The site on this thioredoxin family protein from Domibacillus posed a mixed chemical problem. It consisted largely of loops, in which nonpolar and sulfur-containing side chains lay among hydroxyls, a carboxylate and exposed peptide groups. A binder had to cover the greasy surface while compensating any polar group that it took away from water.

Target sequence: MKTVESILEYTAKPKSALYVYTSMCGTCQVAGKMLDVVEAMNTDVPLQRININYYEEIAHRFEIESVPCLLLFEQSVLKKKIYAFQSVPYIYEEIRSL

Starting minibinder, 80 residues: GMNLTRENVEVDVEIYKADEDDDNYYYVEAYFYIYDEDGEDLIYEYYASFFVFLPLDKAEKFVRRYVLQLMDVLVDEANQ

This is the structural model for those sequences.
């Protein structure tokens, strides 16, 4: 099980993405599969995935209002929160252009 | 390409309490139906379901923003 400290240390990378989901969420399953495809396309942006039910401190810290949610960071700074994943090309471009 | 707009999209949204005892926790289902330029033929359907961690009035505002954003995306995809 990842610690909150290790999750936050991961966001301190030059660029990183954090995907936040919950277990009983249909759109979270679809978003997760989209991210599987995006990862296979090799964005050079590290991606971490967490289940919000175990990481309430993360939810509060980043003011996560809904799941699924993709958080994009640059040097520990939250640059974007994405709730509507739309399509694989959309998510790929959002991550790649970070 | 087509010249579709938001006027070619019908949306049905359902918002449910995800937990009877929690006024800040909702499950949302949104059904999008995209029609052709004449409004006669259904050309796309899209379904989204997700959770929102906000009181009802703020959850409704969040859902409205979400729906408008996704309508624009679906219209753009349909126009390609």

Nothing was measured at the bench; all structures and changes in binding were computed. Each mutant was made from, and compared with, the best design so far, called the reference.

## Mutant 1: positions 52 and 54

With proline in place of Val52 and phenylalanine in place of Leu54, the binder was predicted to bind far worse. Val52, on the third strand, had only grazed target Glu65 and Ser66, while Leu54, in the following loop, had rested against that glutamate. The mutant could not be placed reliably. Proline may have distorted the strand, but the two substitutions were not separated.

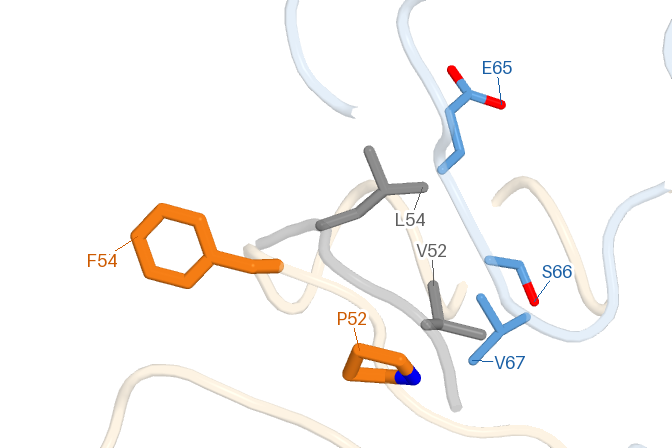
Proline in place of Val52 and phenylalanine in place of Leu54, overlaid on the reference pose near target Glu65, Ser66 and Val67, with old side chains gray, new ones orange and target residues blue. Throughout, dashed lines are the polar contacts of just the one model drawn; the text counts only contacts that most of the models share.

## Mutant 2: positions 54 and 62

Aspartate in place of Leu54, together with lysine in place of Phe62, was expected to hurt severely. Phe62, on the binder's first helix, had packed against target Glu65, Ser66 and Tyr83, and no dependable complex emerged for the mutant. Lost nonpolar packing or repulsion between the new aspartate and target Glu65 could have been responsible.

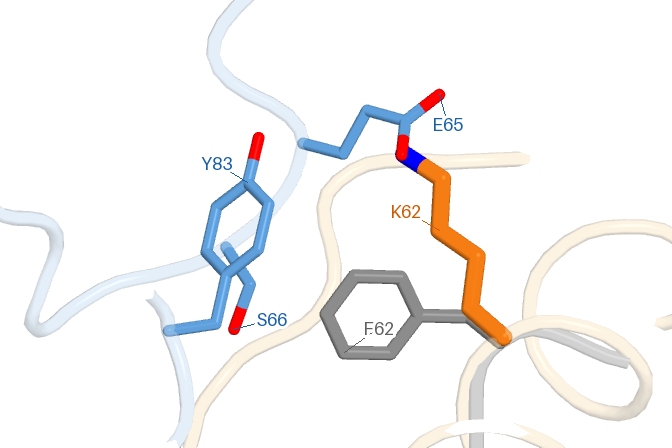
Lysine in place of Phe62, overlaid on the reference pose beside target Glu65, Ser66 and Tyr83.

## Mutant 3: position 69

Glutamate in place of Gln69 left predicted binding about the same. This helix residue had brushed target Ala84, Gln86 and Tyr90, and glutamate still brushed the first two. Such light contact probably left the new charge in water. Gln69 stayed.

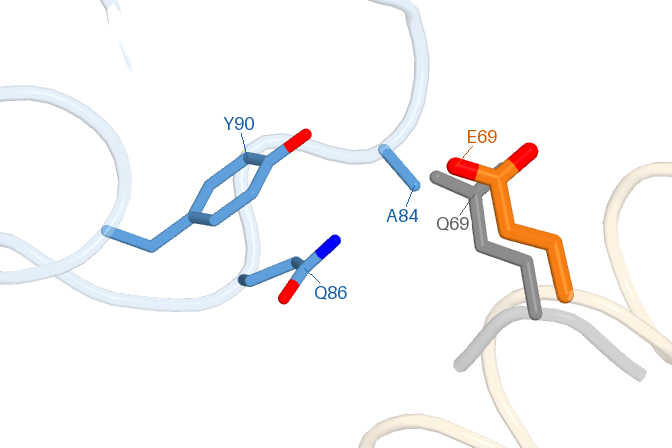
Glutamate in place of Gln69, near target Ala84, Gln86 and Tyr90.

## Mutant 4: position 53

The mutant with asparagine in place of Phe53 was predicted to bind much worse. From its loop, Phe53 had contacted target Ile52, Glu65, Ser66 and Val67, and had shared a main-chain hydrogen bond with that glutamate. With asparagine the binding geometry became uncertain. A small polar amide presumably could not replace a ring against the target's isoleucine and valine.

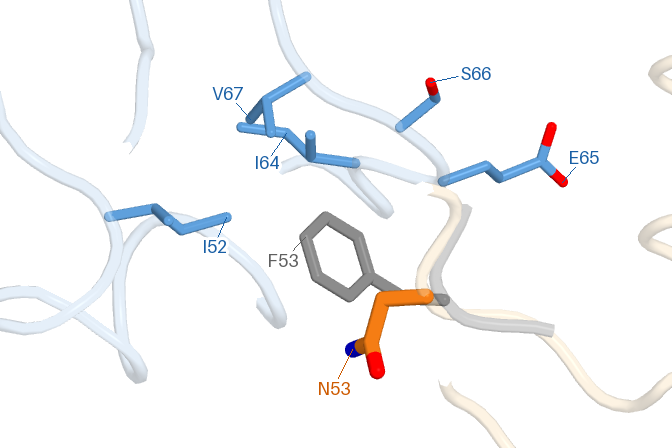
Asparagine in place of Phe53, overlaid on the reference pose among target Ile52, Ile64, Glu65, Ser66 and Val67.

## Mutant 5: positions 48 and 54

Tyrosine in place of Ala48 and isoleucine in place of Leu54 were together expected to hurt greatly. Ala48, on the third strand, had just reached target Thr27, and Leu54 had leaned on target Glu65. The mutant had no trustworthy placement, so crowding by tyrosine could not be distinguished from a poor fit of the β-branched isoleucine.

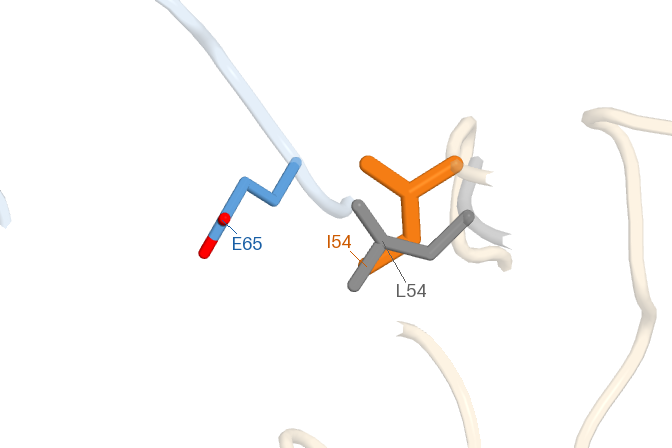
Isoleucine in place of Leu54, beside target Glu65.

## Mutant 6: position 73

Threonine in place of Val73 was expected neither to help nor to hurt. Similar in shape to valine, it kept the helix packed against target Gln86 and added a hydrogen bond to it, while binder Tyr66 gained contact with target Tyr83. The new bond may only have repaid the cost of removing water from the hydroxyl. The reference kept valine.

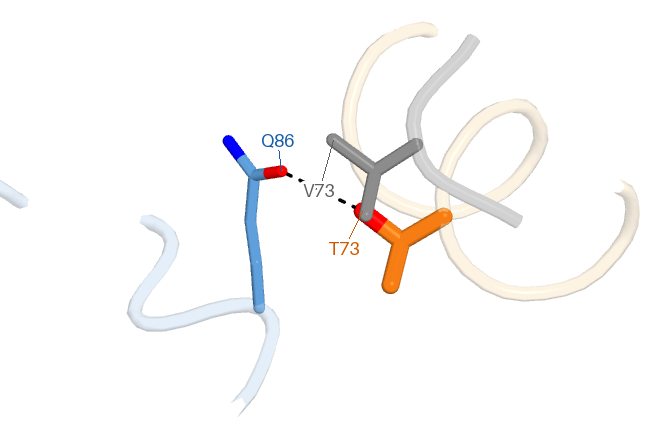
Threonine in place of Val73, beside target Gln86.

## Mutant 7: position 48

Arginine in place of Ala48 gave a design predicted to bind worse. Where alanine had skimmed target Thr27, arginine also reached target Phe85 and Gln86, but engaged none of them firmly. The long, charged side chain may have lost freedom without finding a partner.

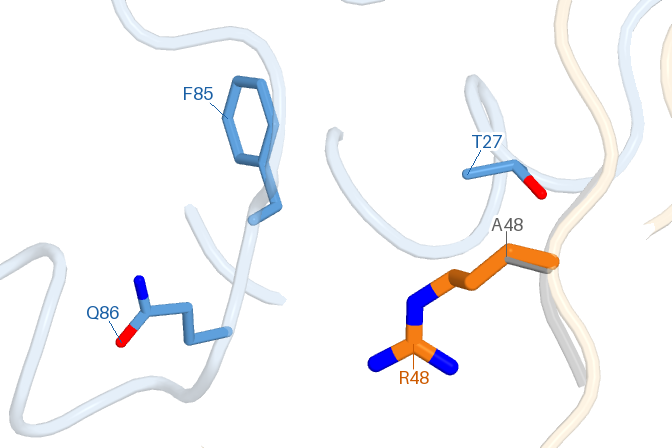
Arginine in place of Ala48, near target Thr27, Phe85 and Gln86.

## Mutant 8: position 62

Valine in place of Phe62 was expected to hurt badly. The ring had spanned target Glu65, Ser66 and Tyr83, and without it no convincing arrangement was found. Since valine is also nonpolar, the position seemed to need phenylalanine's reach or flat face as well as its hydrophobicity.

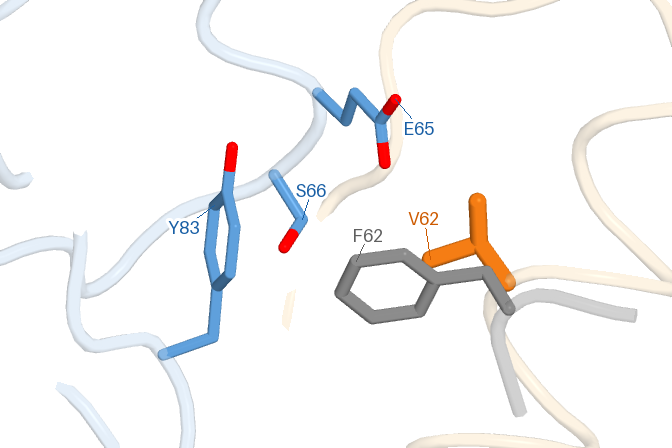
Valine in place of Phe62, near target Glu65, Ser66 and Tyr83.

## Mutant 9: position 51

With tyrosine in place of Phe51, the design was predicted to bind about as well as the reference. On the third strand, either ring lay against target Thr22, Cys25 and Val67, while the main chain hydrogen-bonded to target Ser66 and the backbone of Val67. Tyrosine added a bond to the backbone of target Met24 without evident benefit, suggesting that the ring mattered most. Phe51 was retained.

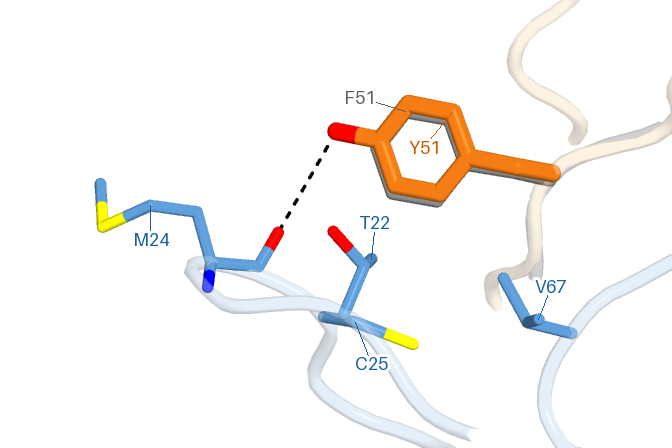
Tyrosine in place of Phe51, among target Thr22, Met24, Cys25 and Val67.

## Mutant 10: position 51

Methionine in place of Phe51 was expected to hurt. The ring's packing and the main-chain bonds gave way to a complex too uncertain to interpret. Given that tyrosine had been tolerated, a rigid aromatic group probably suited the patch around target Cys25 and Val67 better than a flexible chain did.

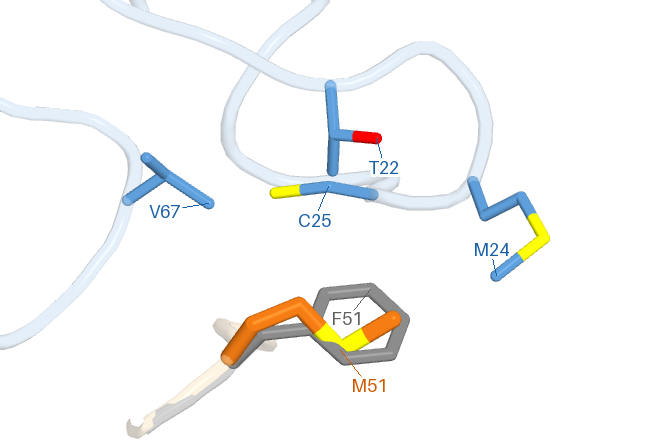
Methionine in place of Phe51, among target Thr22, Met24, Cys25 and Val67.

## Mutant 11: positions 49 and 77

With aspartate in place of Ser49 and leucine in place of Glu77, the binder was predicted to bind far better, and it replaced the starting design as the reference. Ser49, on the third strand, had bonded to target Thr27 through its main chain. Aspartate packed against target Cys25 and hydrogen-bonded to the backbone of target Gly26 and Thr27, as well as to the threonine side chain.

Those two target residues begin a helix, where free amide NH groups and a partial positive charge typically welcome a carboxylate. On the binder's helix, Glu77 had grazed target Ser87, whereas leucine made no lasting contact. Aspartate was therefore the likelier cause, although this pair did not isolate it.

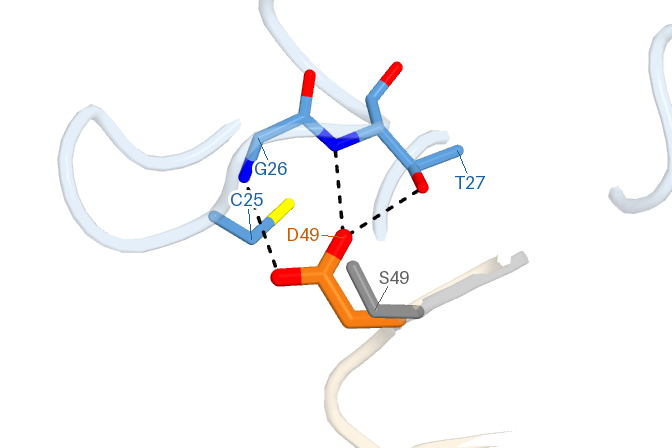
Aspartate in place of Ser49, beside target Cys25, Gly26 and Thr27.

## Mutant 12: position 73

Alanine in place of Val73 was expected to help, and it was carried forward. Both residues sat against target Gln86, so the contacts did not explain the gain. Alanine is smaller and favors helices more than valine or threonine, and either property might have counted.

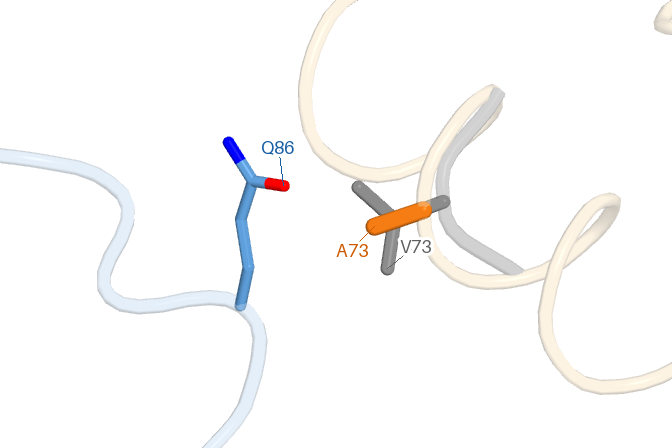
Alanine in place of Val73, beside target Gln86.

## Mutant 13: position 53

Lysine in place of Phe53 produced a mutant predicted to bind far worse. As with asparagine, no reliable binding mode survived removal of the ring from target Ile52, Glu65, Ser66 and Val67. Any attraction to the glutamate apparently could not make up for lost nonpolar packing.

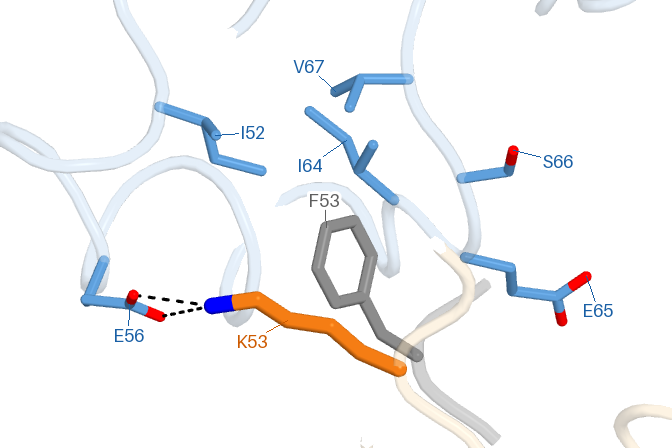
Lysine in place of Phe53, near target Ile52, Glu56, Ile64, Glu65, Ser66 and Val67.

## Mutant 14: position 50

The mutant with methionine in place of Phe50 was predicted to bind better and became the reference. On the third strand, phenylalanine had lightly touched target Ser66, Val67 and Pro68; methionine made equally faint contact with target Cys25, Ser66 and Val67. These contacts offered no clear reason, though a flexible chain may have let its neighbors settle closer.

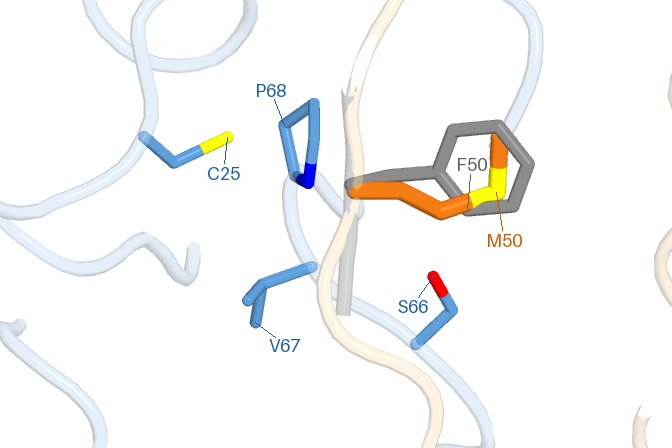
Methionine in place of Phe50, near target Cys25, Ser66, Val67 and Pro68.

## Mutant 15: positions 49 and 50

Serine in place of Asp49, combined with tryptophan in place of Met50, was expected to hurt. Serine still bonded to target Thr27 but lost aspartate's bonds to the target backbone, while tryptophan bonded to the backbone of target Tyr83. Binder Tyr46 and Leu70 gained contact with target Gln86, and binder Phe51 and Gln69 lost their packing against target Met24 and Ala84, respectively. The result fitted a role for the carboxylate, but tryptophan's bulk could also have contributed.

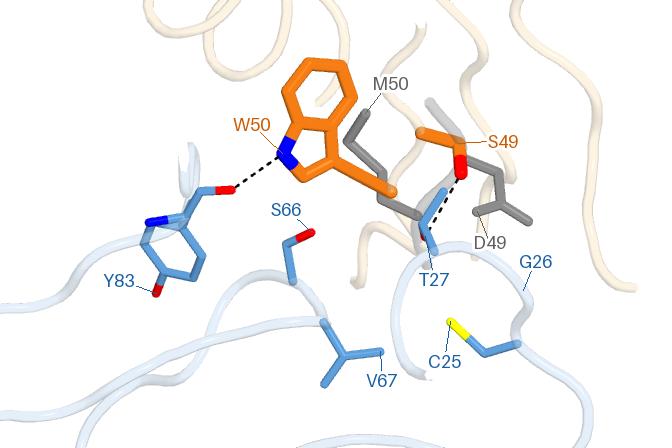
Serine in place of Asp49 and tryptophan in place of Met50, near target Cys25, Gly26, Thr27, Ser66, Val67 and Tyr83.

## Mutant 16: position 77

Glutamate in place of Leu77 made no appreciable difference to predicted binding. Neither residue held a steady contact with the target. Leucine stayed, but this reversal pointed to Asp49 as the source of the large gain in mutant 11.

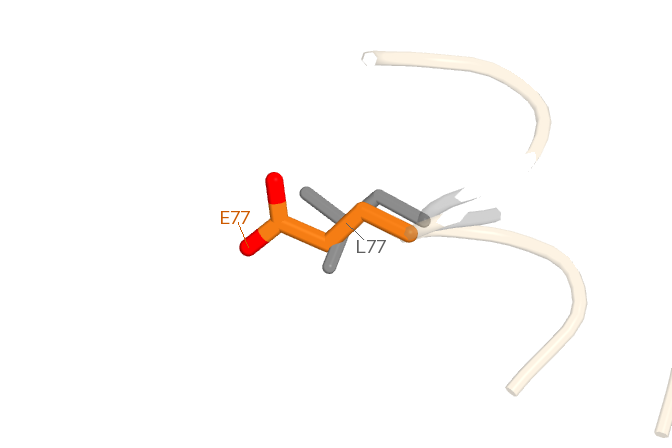
Glutamate in place of Leu77, with no target residue near enough to be drawn.

## Mutant 17: position 48

Asparagine in place of Ala48 was expected to hurt. It turned a glancing contact with target Thr27 into a hydrogen bond, which did not account for the loss. Together with the arginine result, this suggested that extra bulk or polarity was costly here.

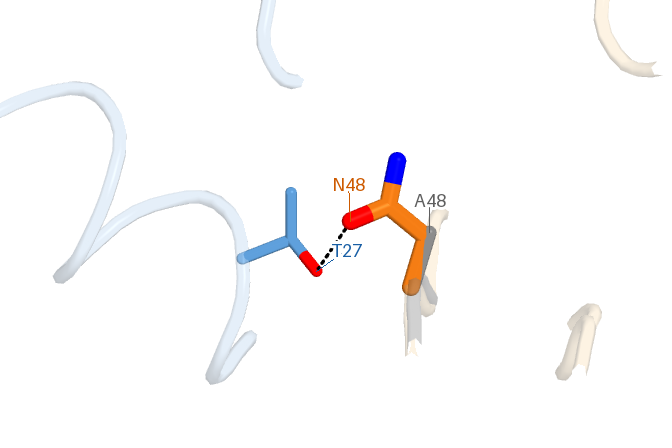
Asparagine in place of Ala48, beside target Thr27.

## Mutant 18: position 54

With lysine in place of Leu54, the binder was predicted to bind worse. Lysine lay against target Glu65 as leucine had, without forming a salt bridge, and binder Leu70 gained packing against target Gln86. Leucine's particular nonpolar shape may have suited this loop better, though the contacts left that open.

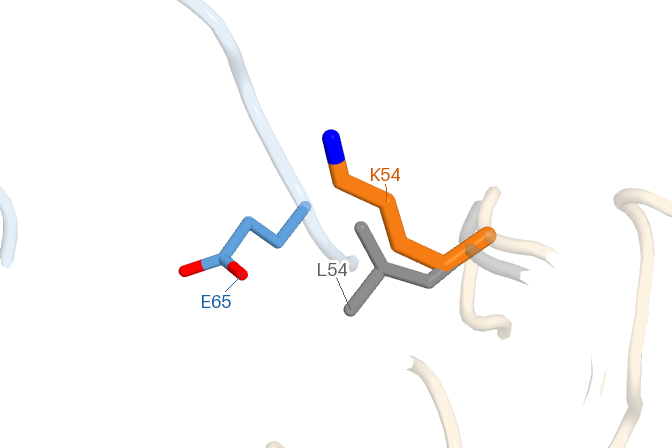
Lysine in place of Leu54, beside target Glu65.

## What the predictions favored

The best design was mutant 14, predicted to bind far better than the start. It carried aspartate in place of Ser49, methionine in place of Phe50, alanine in place of Val73 and leucine in place of Glu77.

Final sequence: GMNLTRENVEVDVEIYKADEDDDNYYYVEAYFYIYDEDGEDLIYEYYADMFVFLPLDKAEKFVRRYVLQLMDALVDLANQ

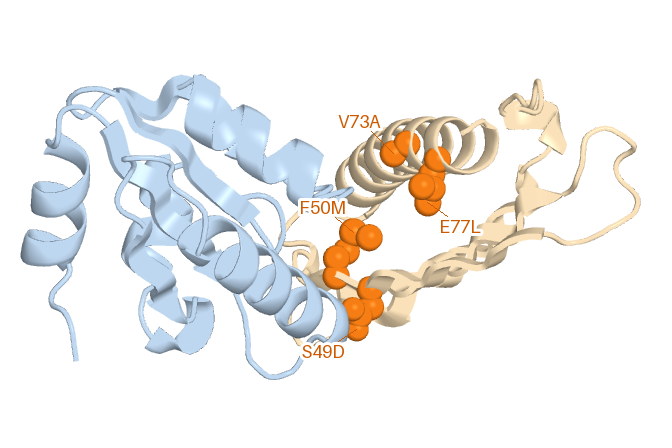
The whole final complex, with the target pale blue, the binder pale orange and side chains that differ from the start as orange spheres.

In this confidently modelled interface, the predictions favored a carboxylate at binder position 49, facing the backbone of target Gly26 and Thr27. They also favored aromatic rings on the binder: phenylalanine or tyrosine at 51, and phenylalanine at 53 and 62. Main-chain bonds from positions 51 and 53 tied the binder to target Val67 and Glu65. Along the binder's helix, Arg65 formed a salt bridge with target Glu65 and Tyr66 covered target Tyr83 and Ala84, although neither position was varied.

Around this core, the preferred binder residues were alanine at 48 and 73, methionine at 50 and leucine at 54, while 69 and 77 tolerated glutamate. The predictions argued against removing the rings at 51, 53 or 62, enlarging residue 48, or putting lysine at 53 or 54. Extra neutral hydrogen bonds from 48, 51 and 73 brought no predicted gain; the polar group that appeared to pay was the charged one facing the start of a target helix.